# Fitting a minibinder to a PilZ domain

A tryptophan, the largest of the amino acids, sits on a helix in a binding site made mostly of loops. It belongs to our target, a bacterial PilZ domain-containing protein, paired here with an 84-residue minibinder.

Target sequence: MTKPLIYADFNNADPRGCLRLNCIGTIQDLARLGVRLQEGLKVSLHDEEMEAEGEVHYSGEERIWVAKIDWESIR

Starting binder sequence: MSREEELAEAVDEIEEVAKGEDVDPENSERAQEAAEVFREEPLAAIMHLKRLQIRFRRLRRGGEASPSVERLLSLVERILELMQ

Co-folded model of the target and the binder:
């Protein structure tokens, strides 16, 4: 299984510290890679300065997909 | 004292030290923003703090970390440790 690498806005975290997967760069990467977000999907995320590993979950409160980030993976 | 008081003091000190003339304007702004975000949503501030840690460690490795940057890095790392 190949873990997709997608863009995320690392300044766009929710109150639980998960990154919201709703920015244009994320949507464009998902379309380019043919990846559909789903509960428990493992992803690598990046912006211009950092990369991190995460796991995708649906936020019922905000009605959007988010990624729970492994703090120790941030580099 | 308490973990919460230690966090609040460190966040307050980040905001003050960031305003020093020996901190470049962009990193000063990002550090003040991190303090502001932390006060409202501490877990959301983790990414802001991690970015600062990476930037300040790079400056230190390059021999370019001013005294205020060294202090900011120490404060950022203390906050991240307390939140683990």

Every structure here is a computer model, and every effect on binding is predicted from such models, not measured. Each mutant is built from and compared with the reference, the best design so far. Substitutions are always in the binder.

## 1. A44F/M47V

Problem: What happens when A44F/M47V enlarges one side chain on helix 3 and shortens another?

Solution: Predicted binding is far weaker. In the reference, Ala44 touches target Ala13, while Met47 reaches the target's hydrophobic Phe10, Ile69 and Ile74. The mutant cannot be placed reliably, so crowding at 44 and a cavity at 47 are only possibilities.

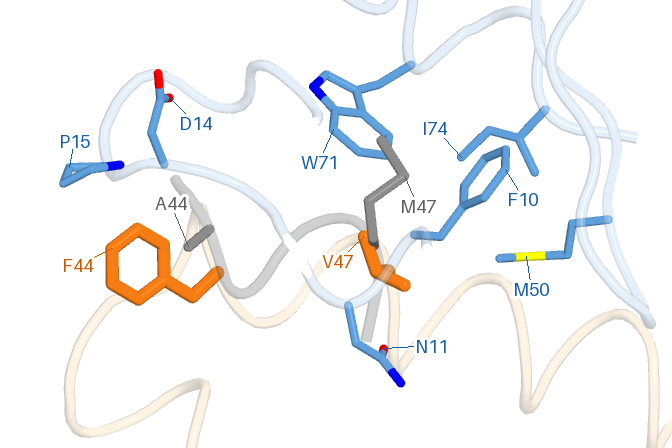
A44F/M47V near target Phe10, Pro15 and Ile74, with old side chains gray, new ones orange and target residues blue. These views use one predicted model apiece and draw its polar contacts as dashes; only those that persist from model to model count as bonds in the text.

## 2. M47P/H48E

Problem: How does helix 3 respond to the proline and acid of M47P/H48E?

Solution: The pair is predicted to diminish binding greatly, leaving no trustworthy pose. It replaces both the hydrophobic Met47 and His48, which rests against target Asn11. Proline may also distort the helix.

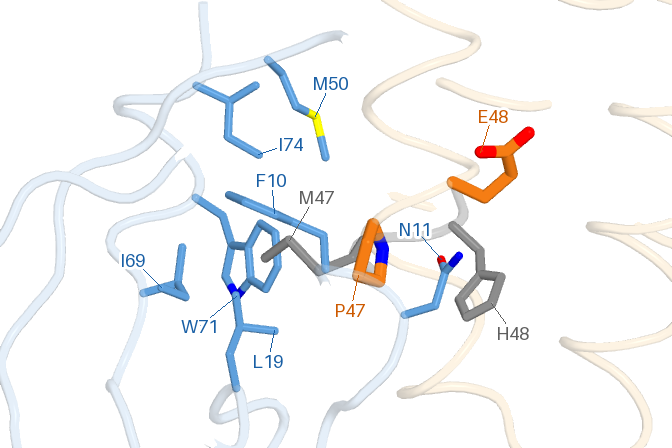
M47P/H48E near target Phe10, Asn11 and Ile69.

## 3. E6Q

Problem: Does E6Q, removing a charge from helix 1, matter?

Solution: Predicted binding is essentially unchanged, and the reference stays. Neither glutamate nor glutamine makes lasting contact with the target.

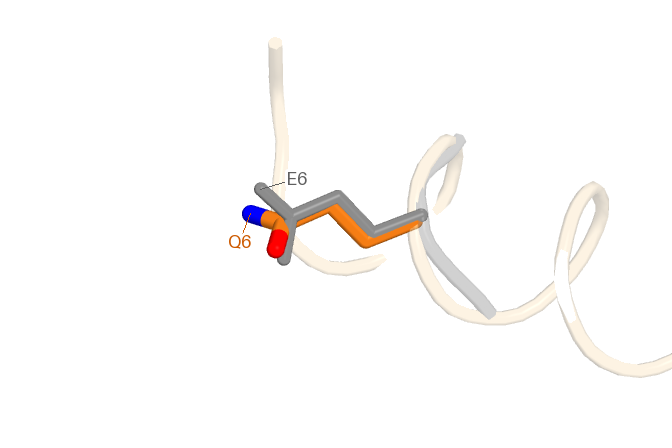
E6Q, with no target residue close enough to draw.

## 4. H48Y

Problem: What does the larger ring of H48Y do on helix 3?

Solution: Predicted binding is much weaker. His48 lies against target Asn11, and with tyrosine the binder's placement becomes uncertain. That contact alone does not explain the loss.

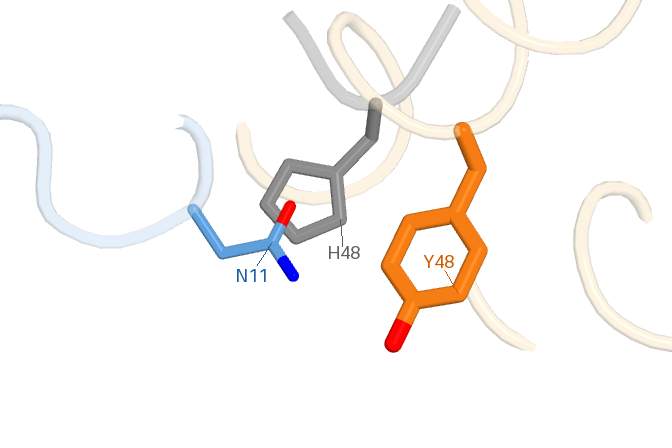
H48Y beside target Asn11.

## 5. I54V/R55E

Problem: Farther along helix 3, what follows when I54V/R55E trims a side chain and reverses a charge?

Solution: Predicted binding falls sharply, with no dependable pose. Ile54 originally meets target Met50 and Arg75, and Arg55 forms a salt bridge with target Glu49. Glutamate could turn that attraction into repulsion, though the shorter valine may contribute.

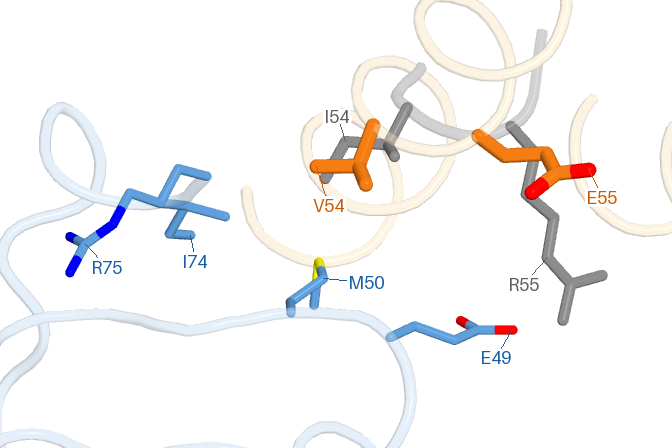
I54V/R55E near target Glu49, Met50 and Arg75.

## 6. K50R/R51Y

Problem: K50R/R51Y keeps one positive charge on helix 3 and trades another for a ring. What results?

Solution: This is predicted to diminish binding severely. In the reference, Lys50 touches target Ile74. Arg51 hydrogen-bonds to target Asn11 and forms salt bridges with target Asp47 and Glu49. Tyrosine cannot supply those charge pairs, perhaps one reason no convincing complex emerges.

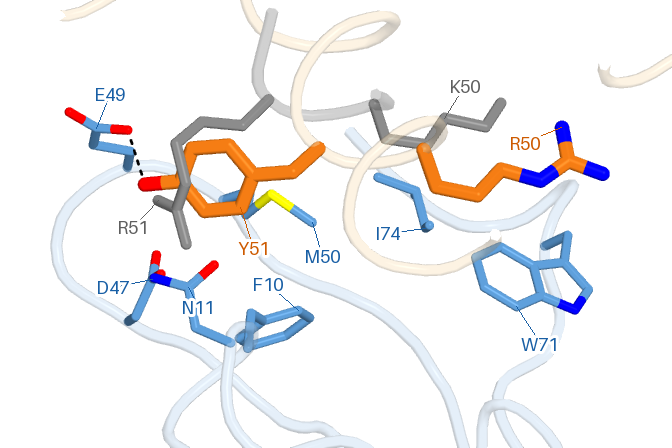
K50R/R51Y near target Asn11, Asp47, Glu49 and Ile74.

## 7. A44L

Problem: How does A44L, adding hydrophobic bulk to helix 3, fare?

Solution: Predicted binding is far weaker, and the pose is unreliable. Alanine's methyl group sits against target Ala13, so leucine probably needs more room than this loop allows.

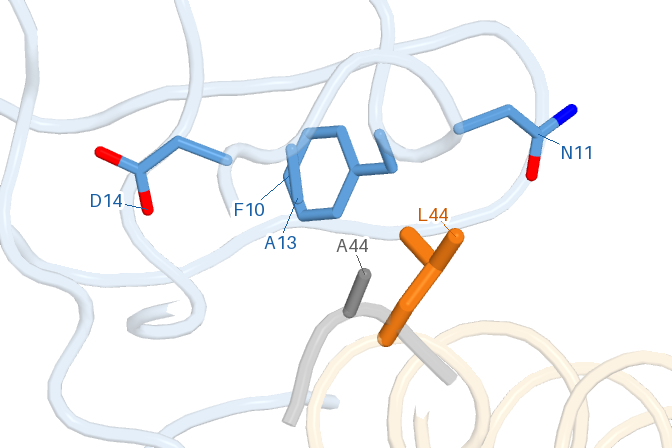
A44L near target Asn11, Ala13 and Asp14.

## 8. D24P

Problem: What comes of putting a rigid proline into a binder loop with D24P?

Solution: Predicted binding stays about level, so the substitution is not kept. Position 24 has no persistent target contact before or after.

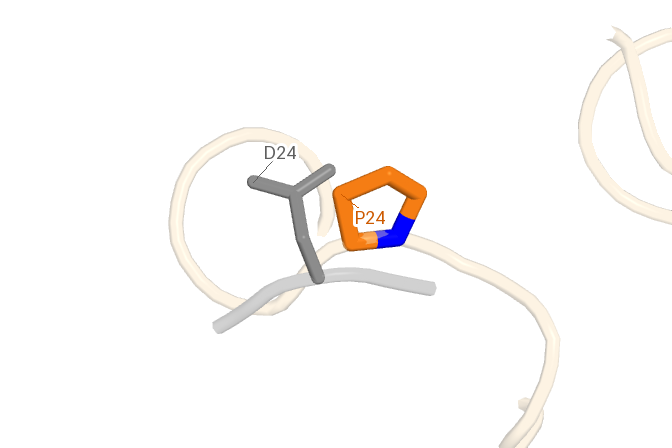
D24P, with no target residue near enough to show.

## 9. I46V/K50T

Problem: How do the shorter, branched side chains of I46V/K50T affect helix 3?

Solution: They are predicted to diminish binding greatly. The original Ile46 leans on target Trp71, and Lys50 on target Ile74. Valine and threonine may fall short of these nonpolar partners, but the mutant's pose is too uncertain to tell.

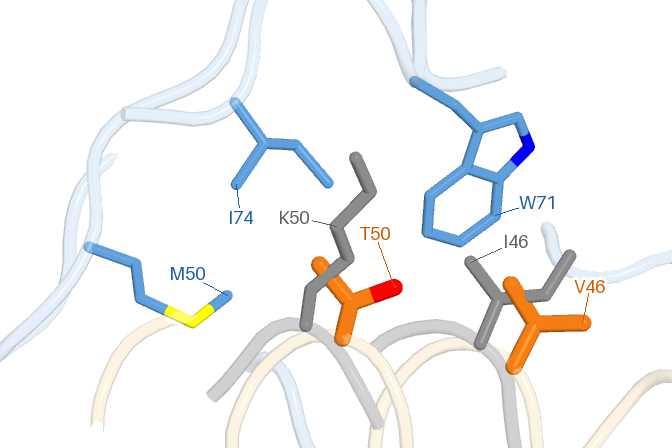
I46V/K50T near target Met50, Trp71 and Ile74.

## 10. A44W/L80Y

Problem: What if A44W/L80Y adds aromatic rings to helices 3 and 4?

Solution: Predicted binding is much weaker, without a credible pose. Tryptophan plausibly overfills Ala44's place beside target Ala13. Leu80 has no regular target contact, although replacing it could disturb the binder's own packing.

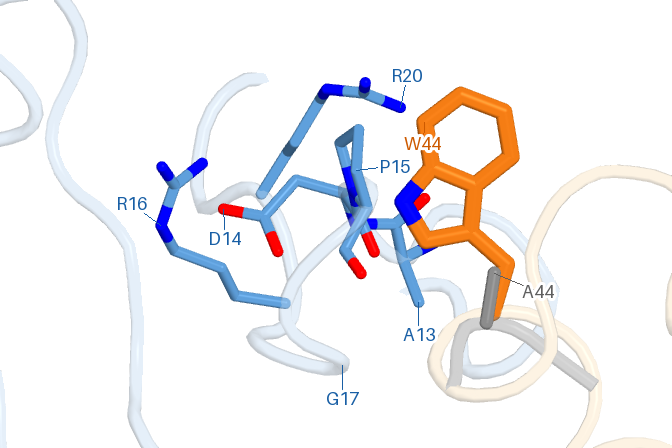
A44W laid onto the reference pose, near target Ala13, Asp14 and Pro15.

## 11. M47F

Problem: M47F exchanges a flexible side chain on helix 3 for a flat ring. What is the effect?

Solution: It is predicted to boost binding, and this mutant becomes the reference. Phe47 keeps methionine's contacts with target Phe10, Ile69 and Ile74 and adds Ala13, Gly17 and Leu19. The ring seems to fill this hydrophobic pocket more fully, outweighing the loss of contact between Ala44 and target Ala13, and between binder Met83 and target Trp71.

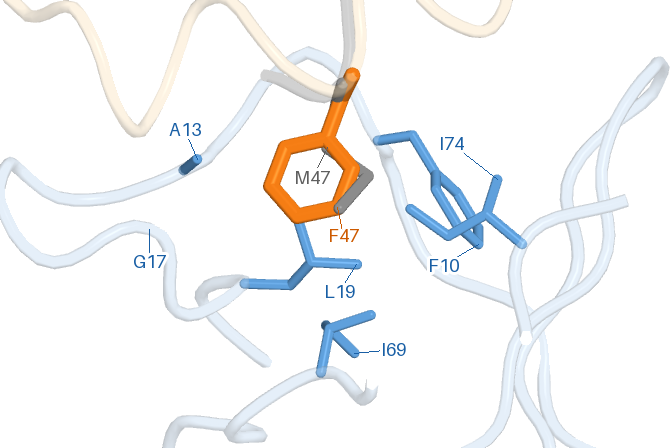
M47F among target Phe10, Ala13, Gly17, Leu19, Ile69 and Ile74.

## 12. E41A/H48Y

Problem: What happens when E41A/H48Y removes a loop charge and revisits tyrosine at 48?

Solution: Predicted binding is stronger, and both substitutions join the reference. The partners are unchanged, target Pro15 for position 41 and target Asn11 for 48, so contacts do not explain the gain. Neither substitution can take sole credit. Since H48Y fares badly in mutant 4, its effect apparently depends on Phe47, Ala41 or both.

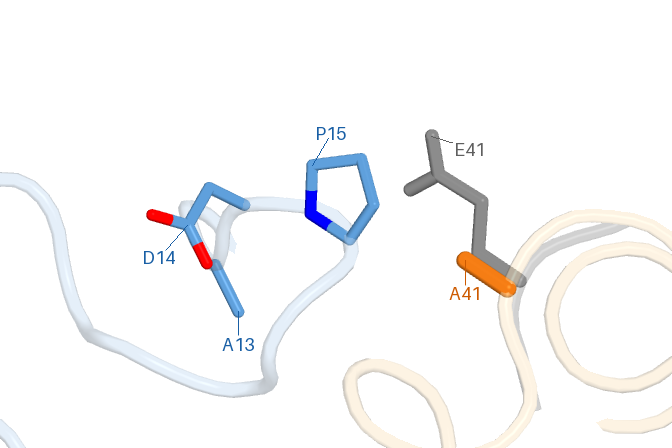
E41A near target Ala13, Asp14 and Pro15.

## 13. L43W/Y48Q

Problem: How does L43W/Y48Q, adding one aromatic side chain to helix 3 and removing another, compare?

Solution: Predicted binding drops steeply. Leu43 touches target Arg16 and Trp71, whereas Trp43 retains only Trp71. Gln48 merely grazes target Asn11, where tyrosine had packed, and binder Arg51 loses its hydrogen bond to that asparagine. Loosening at either spot could be responsible.

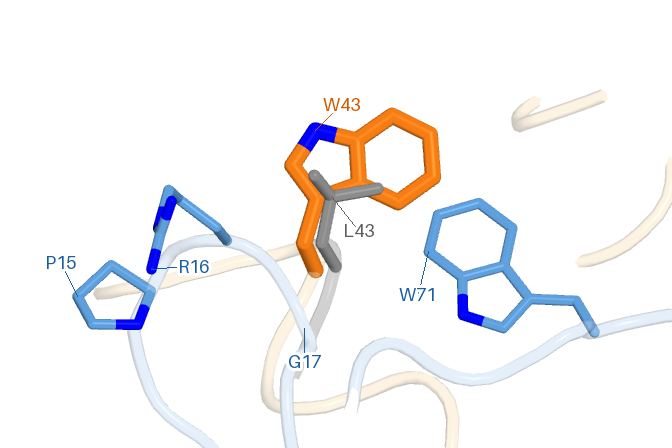
L43W near target Pro15, Arg16 and Trp71.

## 14. A44L/F47D

Problem: What do the leucine and aspartate of A44L/F47D bring to helix 3?

Solution: Predicted binding is far weaker, and no reliable complex is found. Aspartate would put a charge in Phe47's place among target Phe10, Leu19 and Ile69, likely a costly burial. Leucine at 44 is already suspect from mutant 7.

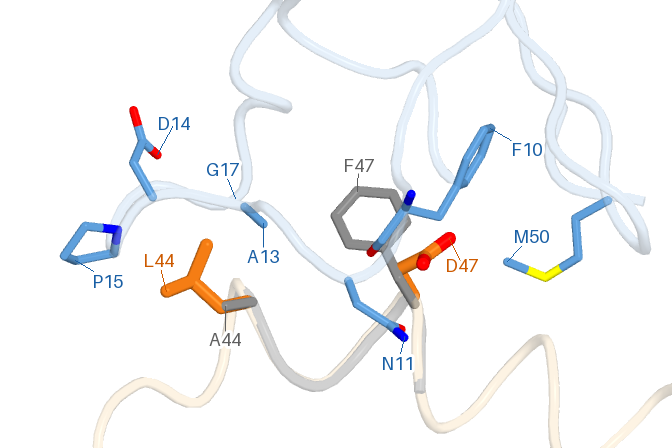
A44L/F47D laid onto the reference pose, near target Phe10, Ala13 and Gly17.

## 15. L43W/F47E

Problem: How does helix 3 fare with the tryptophan and glutamate of L43W/F47E?

Solution: The combination is predicted to diminish binding heavily, leaving the pose in doubt. Glutamate probably suits Phe47's oily pocket poorly, and tryptophan may disrupt Leu43's fit against target Arg16 and Trp71.

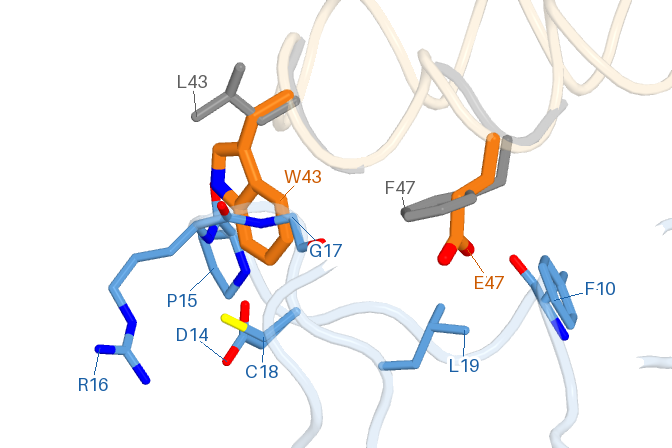
L43W/F47E laid onto the reference pose, near target Phe10, Arg16 and Leu19.

## 16. A41G/I46M

Problem: What follows when A41G/I46M puts more flexible residues in the loop and helix 3?

Solution: Predicted binding is much weaker. Gly41 loses alanine's contact with target Pro15. Met46 still meets target Trp71, but binder Leu43 no longer does. New packing by Phe47, Lys50 and Arg55, against target Trp71, Met50 and Glu49 respectively, apparently fails to compensate.

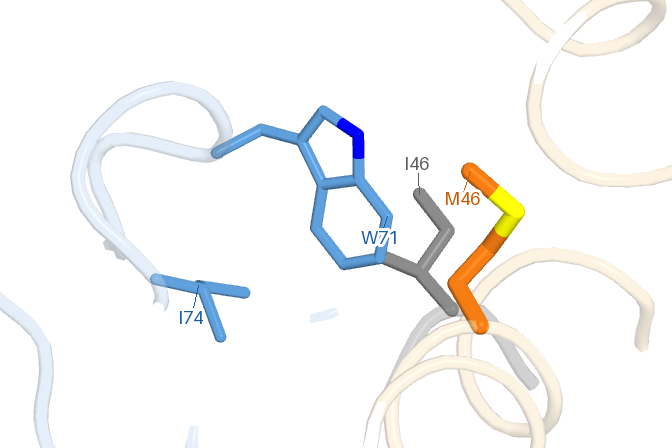
I46M beside target Trp71 and Ile74.

## What this target wants

The best design is mutant 12, carrying E41A/M47F/H48Y, with far stronger predicted binding than the start.

Final sequence: MSREEELAEAVDEIEEVAKGEDVDPENSERAQEAAEVFREAPLAAIFYLKRLQIRFRRLRRGGEASPSVERLLSLVERILELMQ

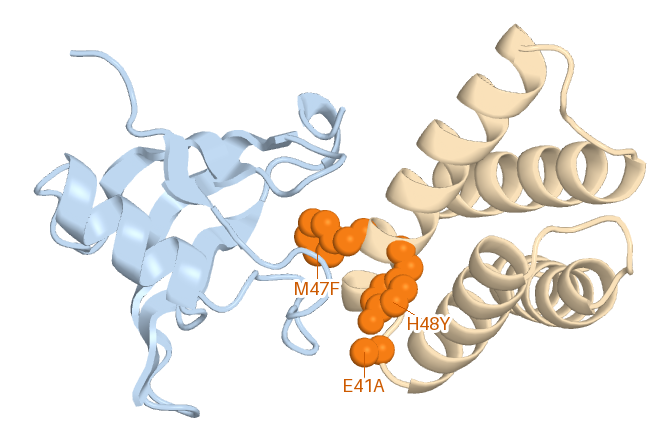
The final complex, with the target pale blue, the binder pale orange and side chains that differ from the start as orange spheres.

The predictions favor an interface carried by binder helix 3, with phenylalanine at 47 in the pocket around target Phe10, Leu19, Ile69 and Ile74. Leu43 and Ile46 supply aliphatic packing against target Trp71, while Lys50 and Ile54 cover target Ile74 and Met50. Arginines at 51 and 55 complement the target's acidic Asp47 and Glu49. Position 44 is best left as a small alanine, and Tyr48 is favored only in the company of Ala41 and Phe47.

The models argue against bulk at 44. They also disfavor acids, valine or proline at 47, tryptophan at 43, glycine at 41, shorter side chains at 46, 50 and 54, and loss of either arginine, although these warnings all come from paired substitutions.